The binder covers a surface of a Burkholderiaceae response regulator receiver domain-containing protein made up of a proline-rich loop, the strand that follows it and parts of nearby helices. It is a 122-residue nanobody, numbered sequentially along its chain rather than by an antibody scheme. No design here has been made or tested, and all structures and binding effects are computed.

Target sequence: MLSVLMVEDEKGTAASWQAMCEMRGYATFSAANGKAALGILLANEVDVVVADRKMPDMSGCDLCYSLRNDRRLAEVVFILVSDDPSPPAFLYCDAILHKPLAASMLISEIDRIVAERDVNGRRKAARVAGLRY

Starting nanobody: QVQLVESGGGLVQAGGSLRLSCAASGRTSSIEVYGWFRQAPGKERDIVAAIYVSDGSTYYADSVKGRFTISRDNAKNTVYLQMNSLKPEDTAVYYCNALLQLGNTNNYRISWGQGTQVTVSS

The two are predicted to dock like this:
Amino acid sequence: MLSVLMVEDEKGTAASWQAMCEMRGYATFSAANGKAALGILLANEVDVVVADRKMPDMSGCDLCYSLRNDRRLAEVVFILVSDDPSPPAFLYCDAILHKPLAASMLISEIDRIVAERDVNGRRKAARVAGLRY
Amino acid sequence: QVQLVESGGGLVQAGGSLRLSCAASGRTSSIEVYGWFRQAPGKERDIVAAIYVSDGSTYYADSVKGRFTISRDNAKNTVYLQMNSLKPEDTAVYYCNALLQLGNTNNYRISWGQGTQVTVSS
Repeated sequence: MLSVLMVEDEKGTAASWQAMCEMRGYATFSAANGKAALGILLANEVDVVVADRKMPDMSGCDLCYSLRNDRRLAEVVFILVSDDPSPPAFLYCDAILHKPLAASMLISEIDRIVAERDVNGRRKAARVAGLRY
Repeated sequence: QVQLVESGGGLVQAGGSLRLSCAASGRTSSIEVYGWFRQAPGKERDIVAAIYVSDGSTYYADSVKGRFTISRDNAKNTVYLQMNSLKPEDTAVYYCNALLQLGNTNNYRISWGQGTQVTVSS
């Protein structure tokens, strides 16, 4: 079972994103900011992060950069959620989804990215061996 | 939807040159930005260079300005990184990525290549 961490400071929005993933059969965590998100990531096996681009102190982009530069977290799937129509040129994430976030788009992107990684071999072998605990 | 394959890495002596290639296949018309990134063991994965498809504008990290050149060939859907005056500190795995716009939306995917090793010996 995949686990998804929502990083969003607005509680109603975070709960909505959690419900979308839980209906798909995913386990969820939530964090209101990047520091809390890092705490959850280091204490739990999280497969996917869905994070708001705009957050105080640590943006969603800064959080993604931090994950990519930690060997324990570098391969976590990262989806950025943004209301800015202009994408940044220098993104380390796997996808950017525009607000308002549609459930079908979120779930389809999570499913696509996970399937691509499973087909490409090494992550699939690790997950079959139970490393996702 | 888009596959990226890097090539051209290898072993080179300091002061030498290499040309990396990143061949894109699939729905390449949706690509808005290509980027080159690098990561040495125990170090951060950092941007090296980027190129916007729309106007050809470029970005270079300070550590490579004047030595590296990003360019692209639209007909071949290929992006290049010409690396001159190579230094041992340029040793890293080099990754290509691309930012793809999804249809008529402000939704984007990022595709990454597998990486190619560049080793600069002194």

In the starting model, the binder's CDR3 runs along the target strand, making backbone hydrogen bonds to target Asp94, Ile96 and His98. Binder framework residues meet target Tyr65, Asn69, Phe90 and Tyr92. Each step makes substitutions in the current lead, initially the starting nanobody, and is compared with it.

## Step 1: Positions 99, 109 and 110

Three CDR3 residues change: Leu99 to Met, Arg109 to Val and Ile110 to Phe. Leu99 rests on target Pro87, Arg109 forms a salt bridge with target Glu109, and Ile110 lies against target Cys93 through Ile96. With this set engineered in, the target is predicted to find the binder a far looser partner. No reliable binding pose emerges, and the loss cannot be assigned to one substitution.

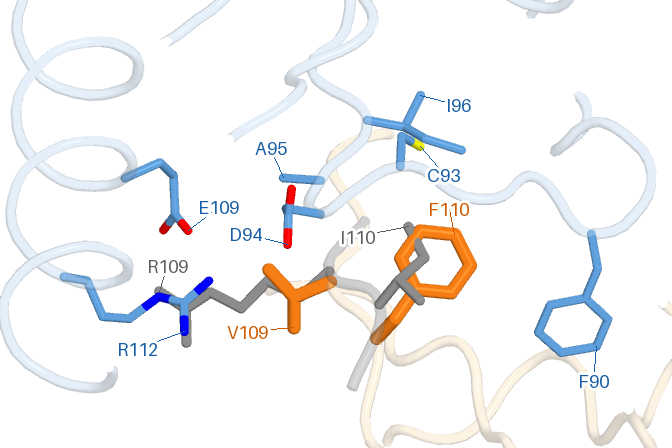
Ile110 to Phe and Arg109 to Val near target Cys93 through Ile96 and Glu109, with old side chains gray, new ones orange and target residues blue. These views use one predicted model apiece and draw its polar contacts as dashes; the description keeps to bonds found in a majority of the models.

## Step 2: Position 108

Tyr108 to Thr replaces a CDR3 residue that contacts target Pro87 and Ile96 and pairs its backbone with Ile96. For predicted binding, the substitution is strongly detrimental. The model cannot place the binder with confidence, perhaps because threonine is too short to cover the proline.

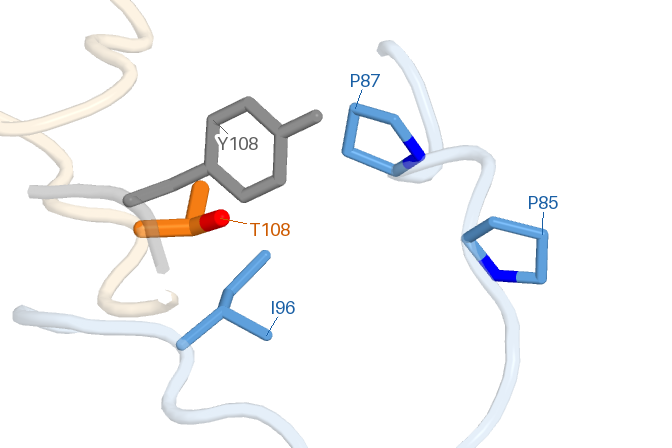
Tyr108 to Thr, overlaid on the earlier pose, with target Pro85, Pro87 and Ile96.

## Step 3: Position 52

Tyr52 to Ala removes a CDR2 ring that only grazes target Ala89. Once it is introduced, the modelled interaction persists essentially unaltered. Alanine makes no consistent target contact, suggesting that the ring contributes little. The current lead keeps its tyrosine.

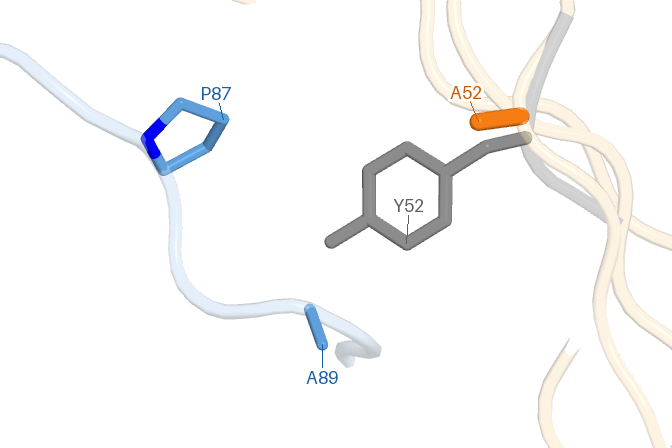
Tyr52 to Ala beside target Pro87 and Ala89.

## Step 4: Position 108

Tyr108 to Val puts a small hydrophobic group in place of the ring on target Pro87 and Ile96. The target is expected to find this variant a much looser partner. Its pose is uncertain, and since valine fares like threonine, polarity alone seems not to be the problem.

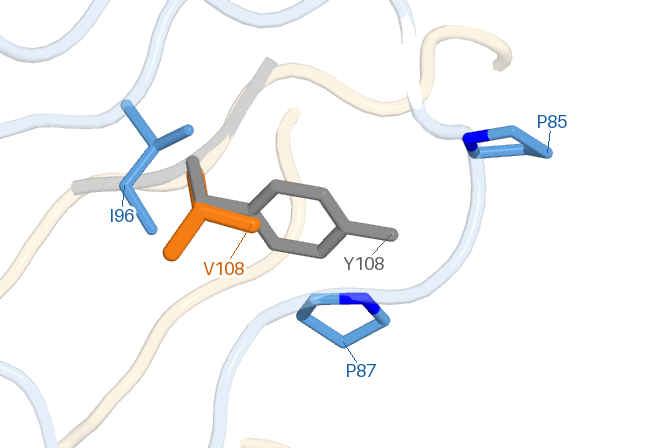
Tyr108 to Val with target Pro85, Pro87 and Ile96.

## Step 5: Position 109

Arg109 to Tyr removes a CDR3 charge that pairs with target Glu109 but also sits near the like-charged target Arg112. The computed effect on binding is detrimental. No dependable pose is found. The salt bridge plausibly outweighs the repulsion, although the ring may also fit poorly.

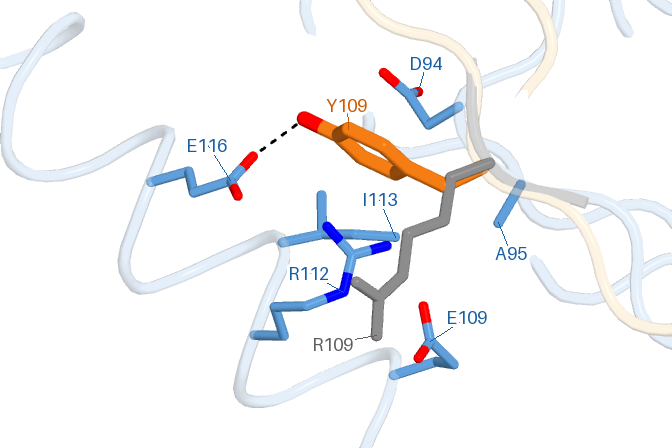
Arg109 to Tyr near target Glu109, Arg112, Ile113 and Glu116.

## Step 6: Position 52

Tyr52 to Ser places a small polar residue where the ring brushes target Ala89. With it, the predicted interaction stays much as it is. Serine, like alanine, has no lasting contact with the target, which fits a peripheral position. It is not adopted.

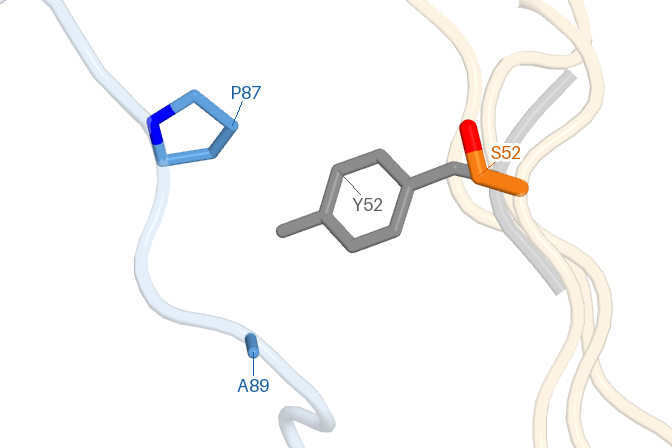
Tyr52 to Ser beside target Pro87 and Ala89.

## Step 7: Position 107

Asn107 to Tyr enlarges a CDR3 residue that lies on target Leu97 and hydrogen-bonds to the backbone of target His98. This is predicted to make the binder a far looser partner. The complex has no well-defined pose, probably because the bulky ring cannot reproduce the compact amide's bond to the strand.

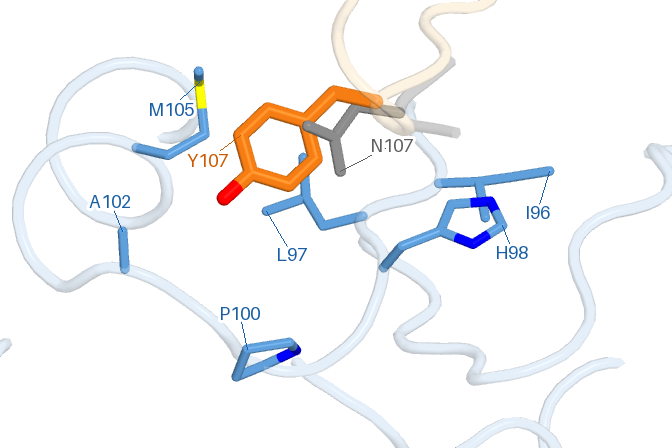
Asn107 to Tyr near target Leu97, His98 and Met105.

## Step 8: Position 108

Tyr108 to Ile offers a larger aliphatic side chain in place of the ring contacting target Pro87 and Ile96. For modelled binding, it is severely detrimental, and the pose is again unresolved. Threonine, valine and isoleucine all branch close to the backbone and lack a flat face for the proline, and either feature could be responsible.

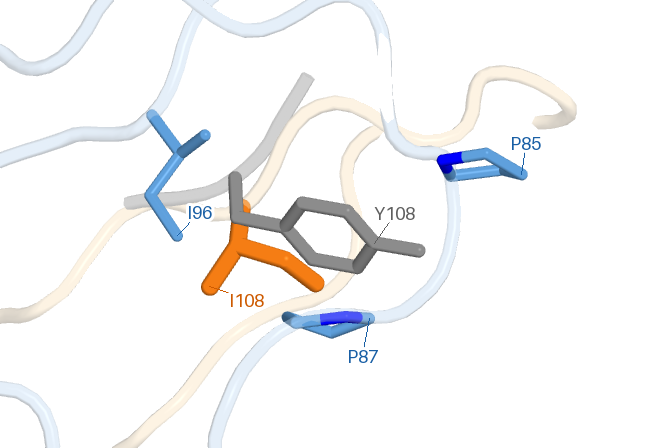
Tyr108 to Ile with target Pro85, Pro87 and Ile96.

## Step 9: Position 59

Tyr59 to Phe removes the hydroxyl from a CDR2 ring resting on target Phe90. After the substitution, the computed interaction is about the same. The ring contact remains, so the hydroxyl appears dispensable, and binder Asn107 additionally reaches target Met105. The current lead is retained.

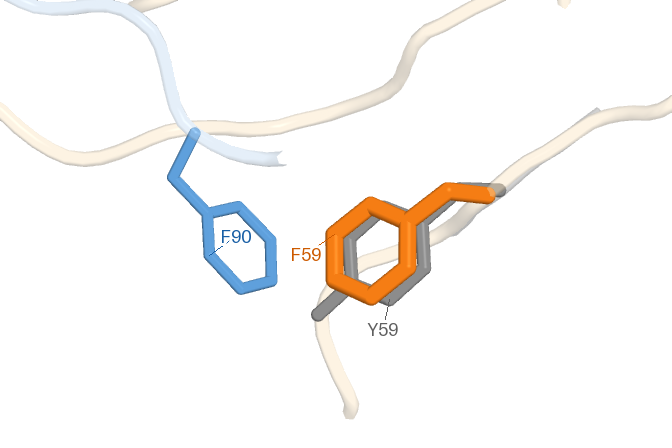
Tyr59 to Phe beside target Phe90.

## Step 10: Positions 102, 107 and 110

Leu102 to Ala, Asn107 to Gly and Ile110 to Leu are combined in CDR3. Leu102 hardly reaches target Glu109, whereas Asn107 and Ile110 hydrogen-bond to the backbone of target His98 and Asp94, respectively. The target is predicted to find this a much looser partner, with no credible pose. Losing the asparagine's bond is one possible cause, but the three effects are not separated.

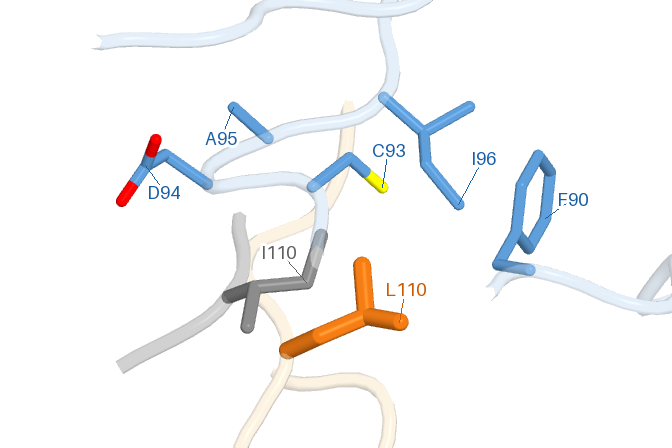
Ile110 to Leu with target Phe90 and Cys93 through Ile96.

## Step 11: Position 106

Asn106 to Met replaces a polar CDR3 residue lying against target Pro85 and His98. For predicted binding, it is highly beneficial, and the variant becomes the current lead.

Methionine touches the same two residues. In the framework, binder Ile47 shifts its packing from target Phe90 to Tyr92, and binder Glu44 loses its contacts with target Tyr65. The local contacts do not explain the gain, which may reflect a small resettling of the whole binder.

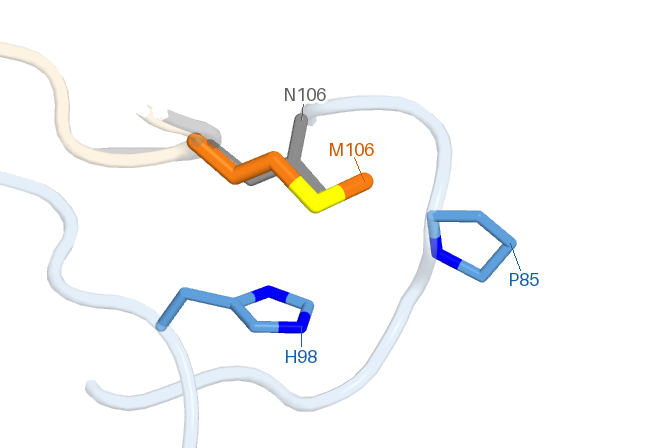
Asn106 to Met with target Pro85 and His98.

## Step 12: Position 99

Leu99 to Met is now made alone. In the current lead, the leucine only skims target Pro88, Leu91 and Ile96. Once methionine is introduced, the modelled interaction strengthens, and the substitution is carried forward. Met99 settles on target Ala89, probably because its flexible, unbranched chain conforms to the loop. This hints that the loss in step 1 came from the other substitutions, though the background differs.

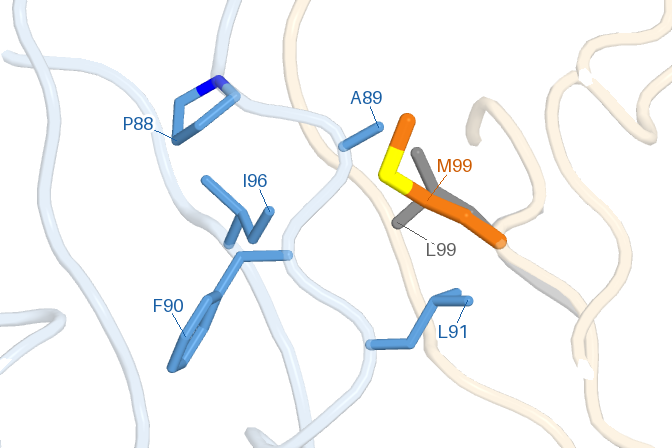
Leu99 to Met near target Pro88, Ala89, Leu91 and Ile96.

## Step 13: Position 34

Tyr34 to Phe alters a CDR1 residue in marginal contact with target Leu91. The target is expected to find the binder an essentially unchanged partner. Phenylalanine is just as marginal, so the hydroxyl seems to matter little. Tyr34 stays.

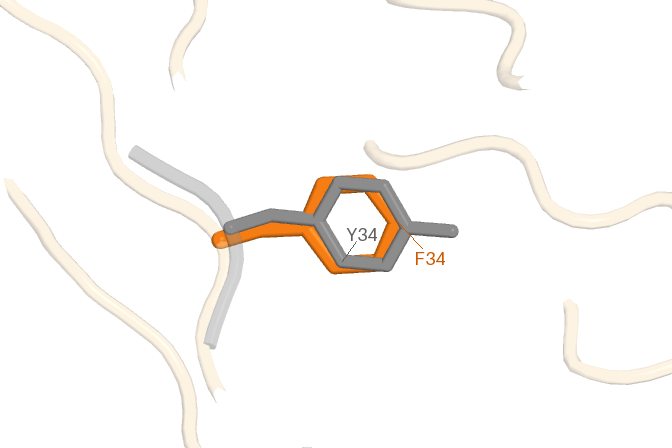
Tyr34 to Phe, with no target residue near enough to be drawn.

## Step 14: Positions 50, 102 and 106

Ala50 to Ile in CDR2 accompanies Leu102 to Ile and Met106 to Leu in CDR3. Ala50 scarcely meets target Leu91, Leu102 grazes target Met105 and Glu109, and Met106 rests on target Pro85 and His98. For computed binding, the combination is beneficial, and all three enter the current lead.

Ile50 now sits against target Leu91, Ile102 firms up both of its position's contacts, and Leu106 keeps those of the methionine. Closer nonpolar packing is a likely explanation, but no single substitution can be credited.

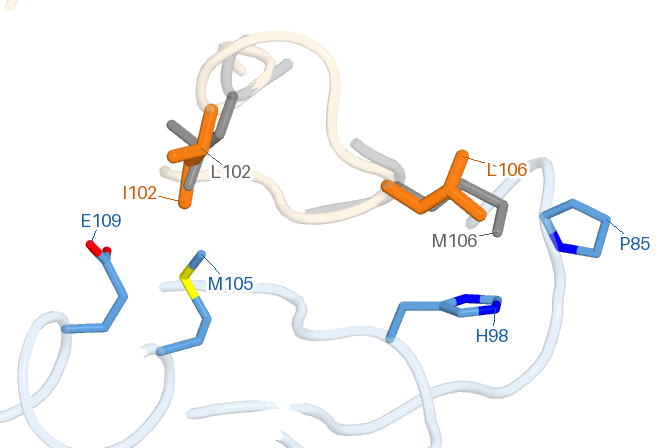
Met106 to Leu and Leu102 to Ile with target Pro85, His98, Met105 and Glu109.

## Step 15: Position 108

Tyr108 to Phe removes the hydroxyl from the residue that covers target Pro87 and pairs with the backbone of target Ile96. With it in place, the predicted interaction persists at about the same strength. Both contacts survive. Together with the earlier variants, this suggests that the aromatic ring is the important feature. The current lead keeps tyrosine.

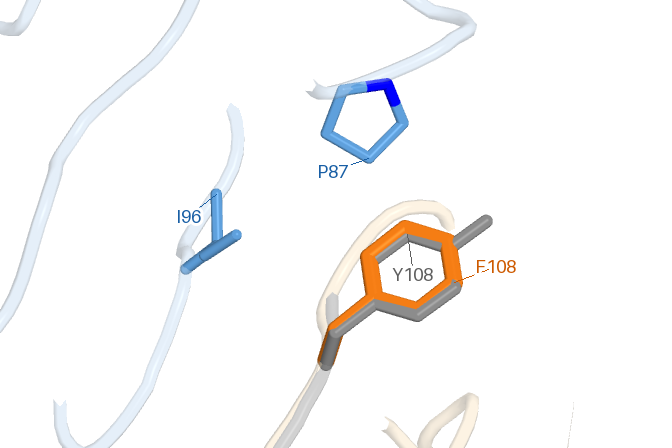
Tyr108 to Phe with target Pro87 and Ile96.

## Step 16: Position 106

Leu106 to Asn restores the starting residue against target Pro85 and His98. In the model, the target finds this a largely unchanged partner, and Leu106 is retained. Asparagine makes the same contacts. The large gain in step 11 therefore seems to depend on the surrounding sequence, rather than on a general need for a hydrophobic residue here.

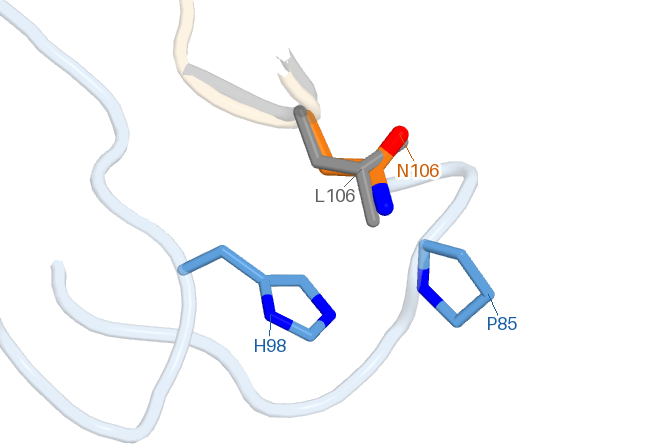
Leu106 to Asn with target Pro85 and His98.

## Step 17: Position 99

Met99 to Phe puts a rigid ring in place of the chain resting on target Ala89. For predicted binding, it is strongly detrimental and is rejected.

The ring contacts target Pro87 and Ile96 instead, and binder Ile110 gains target Ala95 and Ile96. However, binder Val33 leaves target Ala89, binder Asp46 loses its hydrogen bond to target Tyr92, and binder Ile47 no longer packs against that tyrosine. The added bulk appears to lever the binder away from the loop.

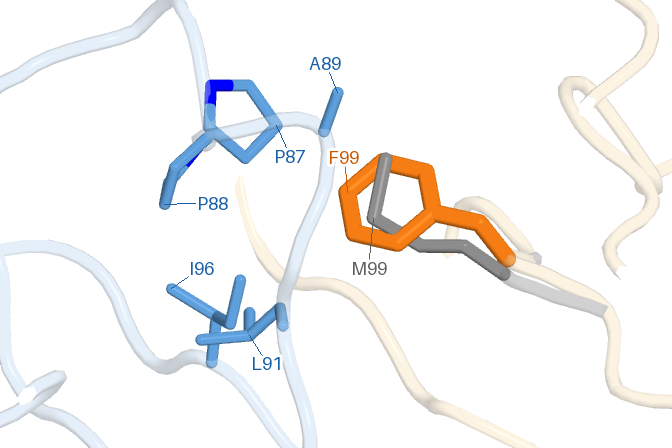
Met99 to Phe near target Pro87, Ala89, Leu91 and Ile96.

## Step 18: Position 110

Ile110 to Lys brings a charge to a residue that contacts target Leu91, Cys93 and Asp94 and pairs with the Asp94 backbone. Once it is introduced, the computed interaction weakens sharply, and the variant is set aside.

Lysine keeps the backbone pairing and adds hydrogen bonds to the backbone of target Leu91, Tyr92 and Cys93. Binder Met99 and Tyr108 also gain loop contacts, but binder Asn97 loses its hydrogen bond and packing with target Leu91, and binder Val33 loses target Ala89. The new bonds probably fail to repay the cost of partly burying a charge and displacing Asn97.

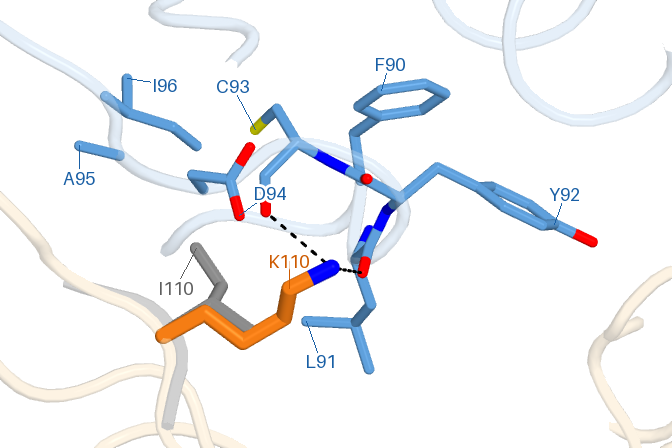
Ile110 to Lys with target Phe90 through Ile96.

## The resulting design

The best design is the lead from step 14, which differs from the start by Ala50 to Ile, Leu99 to Met, Leu102 to Ile and Asn106 to Leu. It is predicted to bind far better than the starting nanobody, with a confidently modelled interface.

Final nanobody: QVQLVESGGGLVQAGGSLRLSCAASGRTSSIEVYGWFRQAPGKERDIVAIIYVSDGSTYYADSVKGRFTISRDNAKNTVYLQMNSLKPEDTAVYYCNAMLQIGNTLNYRISWGQGTQVTVSS

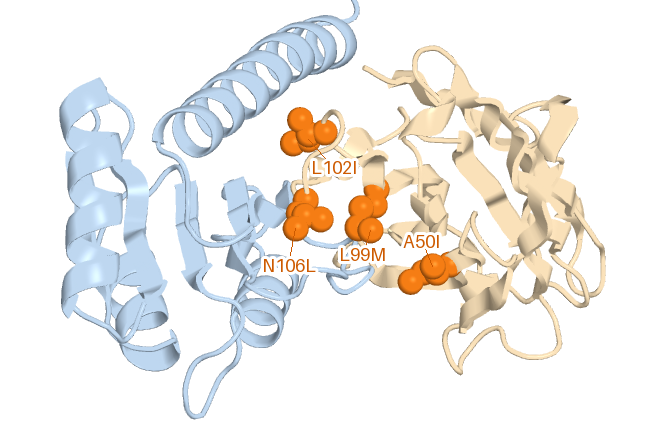
The final complex, with the target pale blue, the binder pale orange and side chains that differ from the start as orange spheres.

## What the predictions favor

The interface appears to rest on binder residues 107 to 110, which follow the target strand. The predictions favor a compact asparagine at 107 to bond with the backbone of target His98, and an aromatic ring at 108 over target Pro87. They also favor arginine at 109 opposite target Glu109 and hydrophobic isoleucine at 110 beside target Leu91 and Cys93.

Along the target loop, they favor flexible methionine at binder position 99 and preserving the contacts of binder Val33, Asp46, Ile47 and Asn97 with target Ala89, Leu91 and Tyr92. Isoleucines at binder positions 50 and 102 add packing, though they are supported only as part of a set. Binder positions 34, 52 and 59 tolerate the substitutions tried, and 106 accepts leucine or asparagine in the final background.

The predictions argue against small or branched replacements for the ring at 108, tyrosine at 107 or 109, phenylalanine at 99 and lysine at 110. They also suggest avoiding new contacts that come at the expense of the existing hold on the target loop.